# Shaping a minibinder against a DUF4286 domain-containing protein

The starting design is a 93-residue minibinder that lays its first helix across the β-sheet of its target, a DUF4286 domain-containing protein from Bacteroidota. Its fourth strand pairs with a target strand through backbone hydrogen bonds. All structures and effects on binding described here are computed, not measured.

Target sequence: MILYNVTVNIDMMVEEEWINWMKATHIPNVMATGLFTDNKFYKLLHESEDGGVNYSVQYFAEDIQKIHDYQENHAPALQEEVREKFEGRFVTFRSVLELVP

Starting design: NELEKTKKRLKAFAEFFKKIFNELSKLMGGRIVIKKIKVEFEGDKVTFIIEYKKDGKKLRVLRAKTPIYQDPFMFVIDGKIHIRGAEQTETEQ

Structure prediction before any mutation:
Amino acid sequence: MILYNVTVNIDMMVEEEWINWMKATHIPNVMATGLFTDNKFYKLLHESEDGGVNYSVQYFAEDIQKIHDYQENHAPALQEEVREKFEGRFVTFRSVLELVP
Amino acid sequence: NELEKTKKRLKAFAEFFKKIFNELSKLMGGRIVIKKIKVEFEGDKVTFIIEYKKDGKKLRVLRAKTPIYQDPFMFVIDGKIHIRGAEQTETEQ
């Protein structure tokens, strides 16, 4: 089992707009690729330093080949979608984790 | 200006990302622990300096350089951290 995690720091001035758009548009578009079996979307309760509010957007996949497919065939357009709407208002860091039995 | 705002955000974000990565790694079976992330800037490029251990053993130092506006993409493969799309070197201490 693979976790594709996107940690997002979002400008508090656009936080509500970004959450609503993530739920209504972006996350559904990512899930519509058929590459992920589940999604979880969390606000991080750790106190953030100045510069925004932190979130974890998690996508679960059966294997690493799903992540490679996503990156090759879908990620450019989906990442551009976020940039077109929120450029300058967020930073992200992506990590891919494998479950260790 | 937007570049300086992005640099400040990345600095604050690196410490926060370390915390979240370590929590997620623990939930996923917990073999990698990031001990420190440092961030260095050179023009419009950023270097992430990631100090980490696998199974509590042998500190490794990864240096990964990428354009500041490119989203870094971290993989954990065979107990090593790899950042896709970055110029990188790794040493073991």
């Amino acid at each position: 089992m693979i976790l594709y995690n996107v940690t997002v720091n979002i400008d508090m001035m656009v936080e509500e707009e970004w959450i609503n758009w993530m739920k209504a548009t972006h996350i559904p578009n990512v899930m519509a690729t058929g590459l992920f079996t589940d999604n979880k979307f969390y606000k991080l309760l750790h106190e953030s330093e100045d510069g925004g509010v932190n979130y974890s957007v998690q996508y679960f996949a059966e294997d690493i080949q799903k992540i490679h497919d996503y990156q090759e065939n879908h990620a450019p357009a989906l990442q551009e979608e976020v940039r077109e709407k929120f450029e300058g208002r967020f930073v992200t860091f992506r990590s891919v984790l494998e479950l260790v039995p | 200006n937007e570049l300086e705002k992005t640099k400040k955000r990345l600095k604050a974000f690196a410490e926060f990302f370390k915390k979240i990565f370590n929590e997620l790694s623990k939930l996923m079976g917990g073999r990698i622990v990031i001990k420190k992330i440092k961030v260095e800037f050179e023009g419009d490029k950023v270097t992430f300096i990631i100090e980490y251990k696998k199974d509590g053993k042998k500190l490794r130092v990864l240096r990964a350089k990428t354009p500041i506006y490119q989203d870094p993409f971290m993989f954990v493969i065979d107990g090593k951290i790899h950042i896709r799309g970055a110029e990188q070197t790794e040493t073991e201490q």

## The loops, the helix and the paired strand

The first design changes aspartate 71 to tyrosine. In its binder loop, the aspartate hydrogen-bonds to target Thr92 and forms a salt bridge with Arg94. The variant ranks lower than the start and yields no reliable model of the complex. Losing the charge pair is a likely cause.

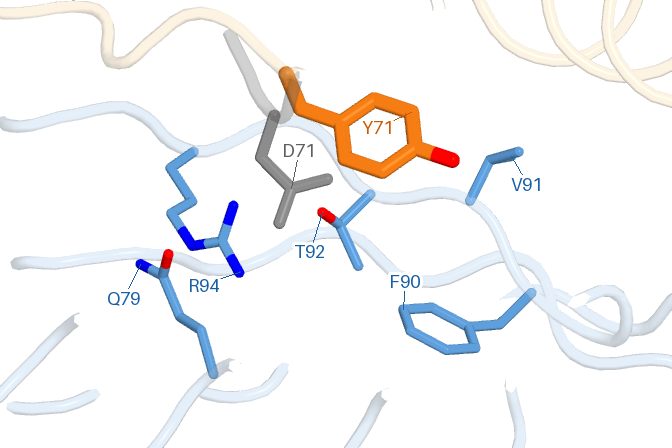
Aspartate 71 to tyrosine near target Thr92 and Arg94, with the old side chain gray, the new one orange and target residues blue. These views use one predicted model apiece and draw its polar contacts as dashes; the text goes by what most predictions agree on, which may be fewer bonds.

The next design combines methionine 28 to isoleucine, arginine 31 to tyrosine and isoleucine 83 to tryptophan. Helix residue Met28 nestles among target Leu3, Leu97, Glu98 and Leu99, loop residue Arg31 touches target Val100, and Ile83 in the fifth strand has no consistent partner. Together the edits rank lower. The binder's placement becomes uncertain, and no single edit can be blamed.

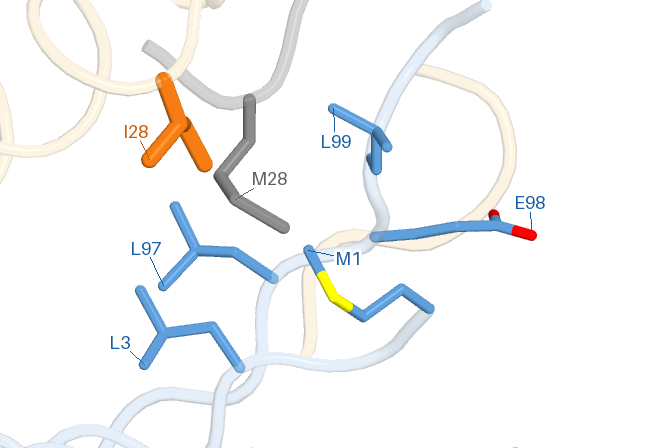
Methionine 28 to isoleucine, with target Leu3, Leu97 and Leu99.

On the paired strand, phenylalanine 75 to glutamate replaces a ring resting against target Val96. The ranking is about the same, and the start remains the best design so far. Glutamate only grazes Val96, suggesting that the ring's contact contributes little.

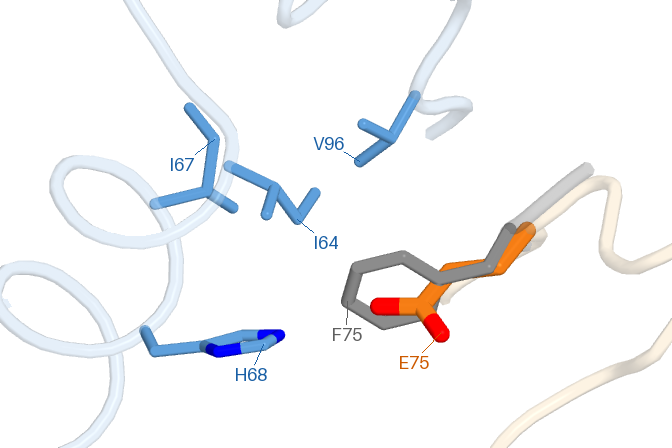
Phenylalanine 75 to glutamate, near target Ile64 and Val96.

Phenylalanine 16 to tryptophan enlarges a helix residue that touches target Thr7, Leu44, His46 and Asn54. This design ranks lower. No dependable binding arrangement emerges, perhaps because the double ring needs more room than the site offers.

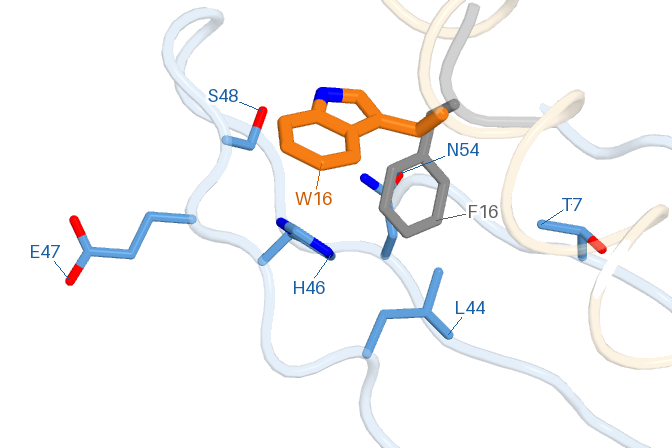
Phenylalanine 16 to tryptophan, among target Thr7, Leu44, His46 and Asn54.

Earlier in the helix, arginine 9 to glycine removes a side chain that hydrogen-bonds to target Asn9 and leans on Val91. The result ranks lower, with the complex poorly defined. Glycine cannot supply those contacts, and its flexibility may also loosen the helix.

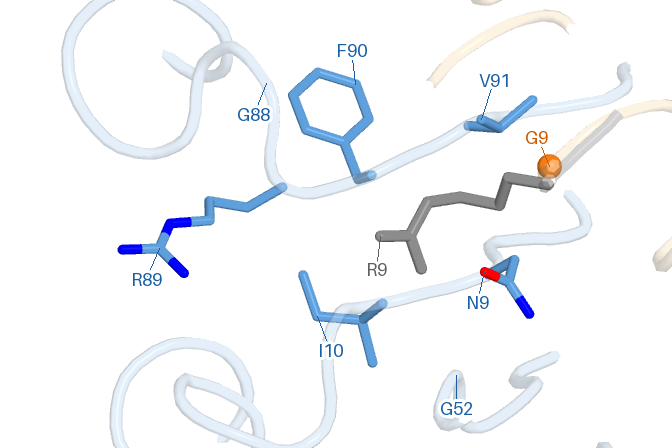
Arginine 9 to glycine, beside target Asn9 and Val91.

Methionine 28 to histidine, made alone, alters the residue lying against target Leu3, Leu97 and Leu99. It ranks lower than the start, and its contacts cannot be assigned with confidence. A rigid, polar ring probably suits these leucines less well than flexible, nonpolar methionine.

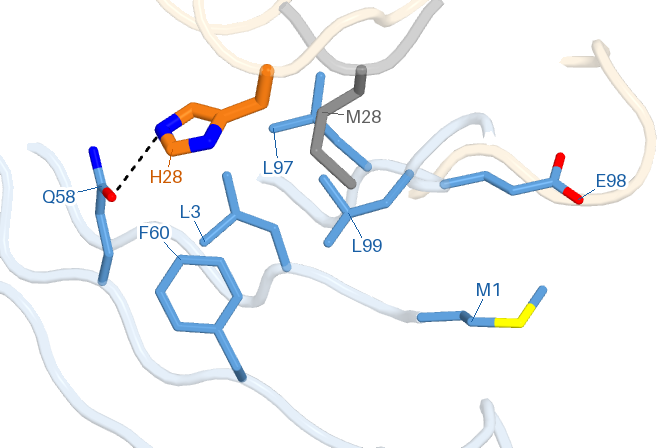
Methionine 28 to histidine, among target Leu3, Leu97 and Leu99.

Leucine 10 to tryptophan changes a helix contact with target Val91. The ranking hardly moves, so leucine stays. The new ring merely brushes target Thr92 and Phe93, and its extra surface seems to go unused.

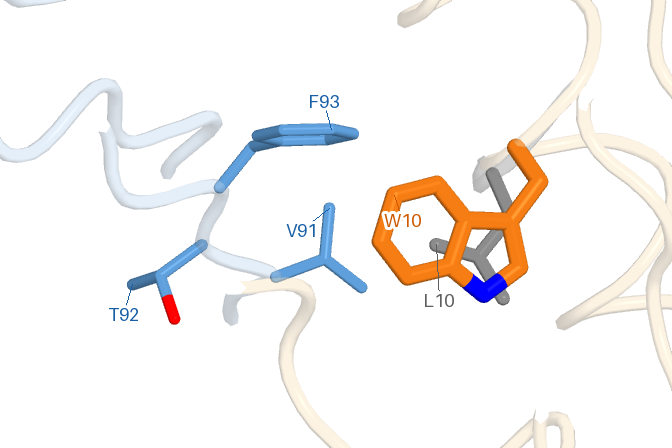
Leucine 10 to tryptophan, beside target Val91, Thr92 and Phe93.

Phenylalanine 16 to glutamine puts a polar chain in place of the ring touching target Thr7, Leu44, His46 and Asn54. This design ranks about level with the start and is not carried forward. Glutamine keeps only the Asn54 contact, which suggests that the ring's wider reach brings little net benefit.

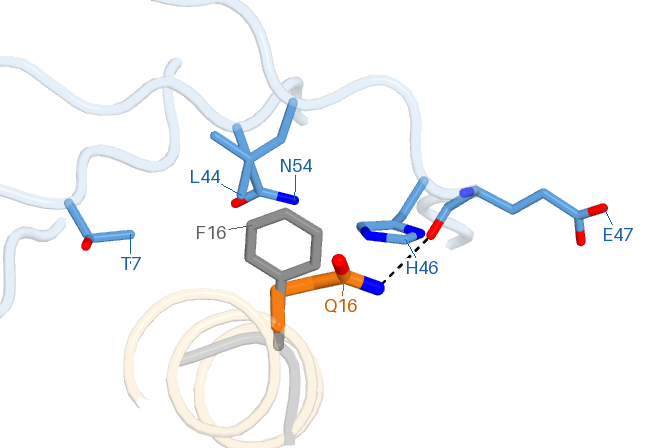
Phenylalanine 16 to glutamine, with target Leu44, His46 and Asn54.

Phenylalanine 75 to methionine exchanges the ring on target Val96 for a flexible nonpolar chain. The rank is essentially unchanged, and phenylalanine stays. The modelled complex is uncertain, however, so contacts cannot explain the result.

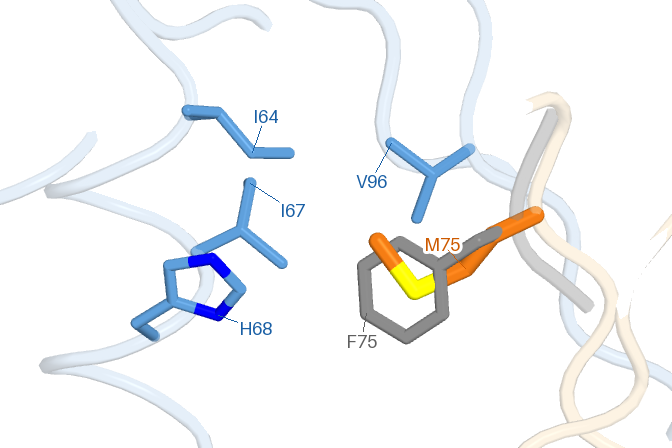
Phenylalanine 75 to methionine, near target Ile64 and Val96.

## The middle of the helix

Phenylalanine 16 to alanine trims the side chain facing target Thr7, Leu44, His46 and Asn54 to a methyl group. The design ranks higher and becomes the best design so far. Ala16 touches only target Asn54, but binder Phe17 now reaches target Thr7, and binder Ile20 reaches target Ser56. Removing bulk appears to let the neighbors settle against the sheet.

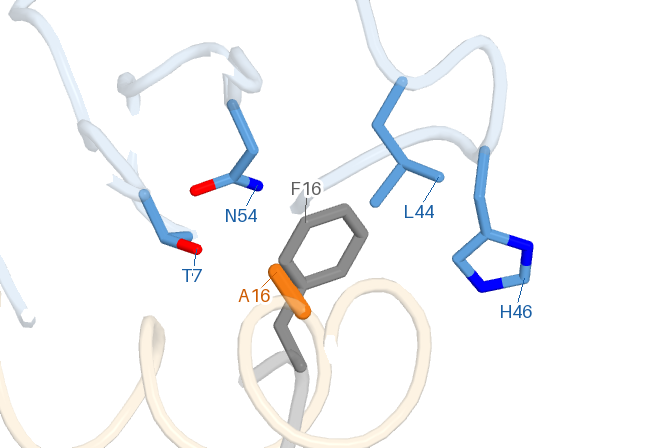
Phenylalanine 16 to alanine, facing target Thr7, Leu44, His46 and Asn54.

On this new background, alanine 16 to tyrosine replaces the methyl beside target Asn54 with a phenol ring. It ranks lower, so alanine is kept. The binder has no trustworthy placement, and crowding would fit the whole series: alanine ranks above glutamine and phenylalanine, while both larger aromatics lose ground.

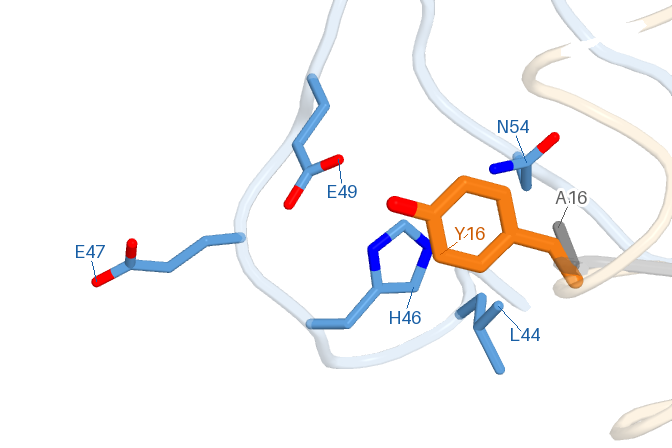
Alanine 16 to tyrosine, near target Leu44, His46 and Asn54.

Phenylalanine 13 to leucine edits a residue spanning two target strands, at Thr7, Val8 and Asn9 and at Val91, Thr92 and Phe93. This design ranks far higher, and Leu13 is carried forward with Ala16. Leucine touches the same residues, so its partners alone do not explain the gain. Nearby, binder Arg9 trades packing against target Asn9 for contact with Asp11 and a hydrogen bond to the Gly88 backbone, while binder Ile20 gains target Thr7. The smaller side chain may seat the helix better.

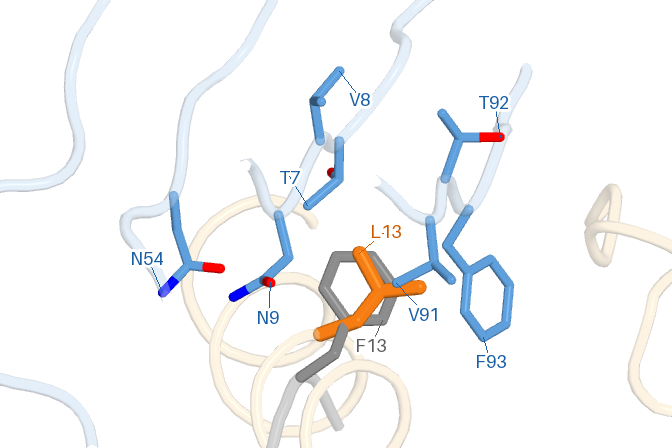
Phenylalanine 13 to leucine, with target Thr7, Asn9, Val91 and Phe93.

Isoleucine 20 to tryptophan changes the helix residue now touching target Thr7, Leu44 and Ser56. The variant ranks far lower. Tryptophan keeps Leu44 but otherwise meets target Leu3, Asn5 and Leu97. Binder Leu24 loses target Leu3, and binder Arg9 and Lys19 lose their hydrogen bonds to target Gly88 and His46, respectively. The large ring probably disturbs the fit along the helix.

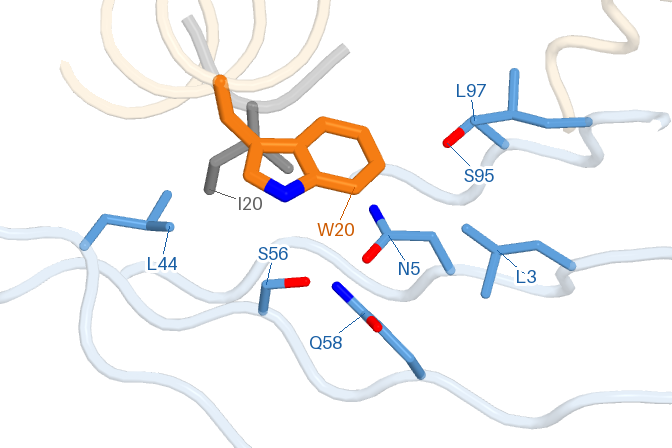
Isoleucine 20 to tryptophan, among target Leu3, Asn5, Leu44 and Leu97.

Leucine 13 to glutamine places an amide at the position spanning the target strands around Thr7 and Val91. It ranks far lower than the best design so far. Glutamine hydrogen-bonds to the backbone of both residues, but no longer packs against target Thr7, Val8 or Asn9. The new bonds probably fail to repay the cost of taking a polar group out of water.

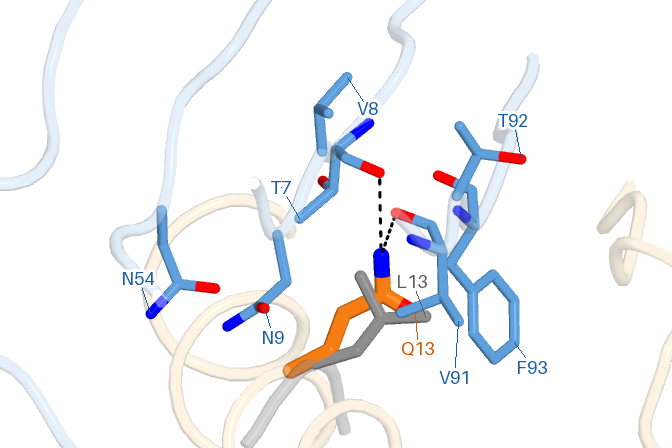
Leucine 13 to glutamine, with target Thr7, Val8, Asn9 and Val91.

## The helix flank and the binder's strands

One design joins lysine 19 to isoleucine, phenylalanine 75 to tyrosine and isoleucine 83 to phenylalanine. Beforehand, helix residue Lys19 hydrogen-bonds to target His46, Phe75 touches target Val96, and Ile83 by now touches target Phe93. The combination ranks higher, and all three edits are kept. Ile19 lies against target Leu44 and His46, Tyr75 reaches target Ile64 as well as Val96, and Phe83 retains target Phe93. Broader nonpolar packing may be responsible, though the individual contributions cannot be separated.

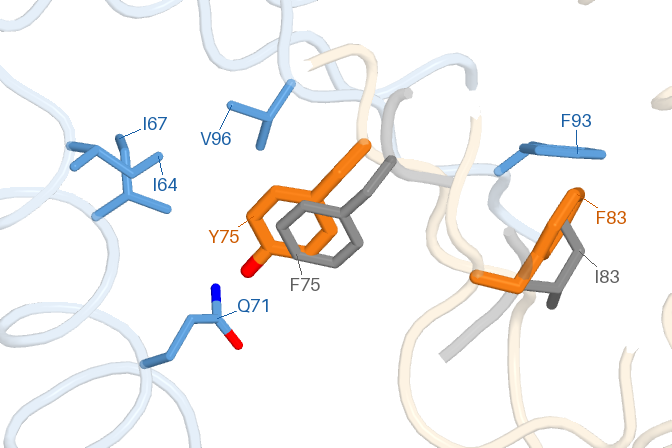
Phenylalanine 75 to tyrosine and isoleucine 83 to phenylalanine, with target Ile64, Phe93 and Val96.

Valine 76 to tyrosine alters a fourth-strand residue whose backbone pairs with target Val96. The design ranks about the same, so valine stays. Tyr76 adds a backbone hydrogen bond to target Glu98 and rests on Leu97. These gains may be offset, since binder Tyr75 loses target Ile64 and binder Asp71 loses its bond to the backbone of target Thr92.

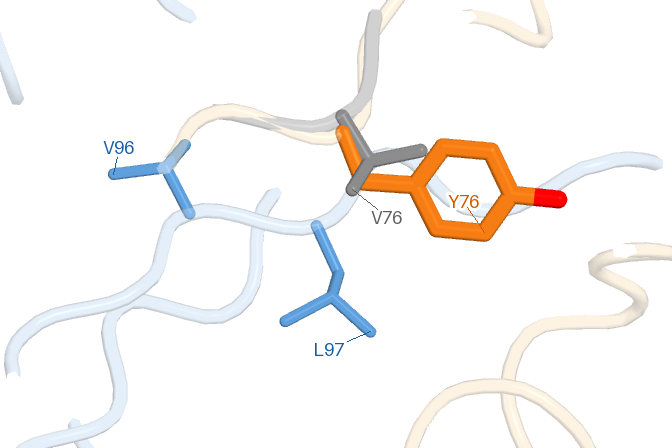
Valine 76 to tyrosine, beside target Val96 and Leu97.

## The interface as a whole

The best design overall carries Leu13, Ala16, Ile19, Tyr75 and Phe83. It ranks far higher than the start, and its interface is predicted with confidence.

Final design: NELEKTKKRLKALAEAFKIIFNELSKLMGGRIVIKKIKVEFEGDKVTFIIEYKKDGKKLRVLRAKTPIYQDPFMYVIDGKIHFRGAEQTETEQ

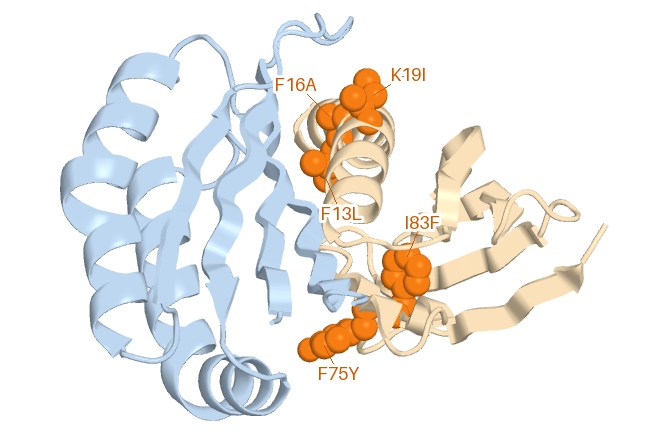
The whole final complex, with the target pale blue, the binder pale orange and side chains that differ from the start as orange spheres.

Against this target, the predictions favor a helix with modest nonpolar side chains at the center of its binding face: leucine at binder position 13, alanine at 16 and isoleucine at 20. They also favor keeping Arg9 for polar contacts, Met28 against the target's leucine cluster, and Asp71 opposite target Arg94. The fourth strand pairs through its backbone and tolerates different side chains at 75 and 76, while Ile19, Tyr75 and Phe83 are supported only as a set. For predicted binding, the edits to avoid are bulky rings at 13, 16 or 20, polar replacements at 13 or 28, and removal of the charged side chains at 9 and 71.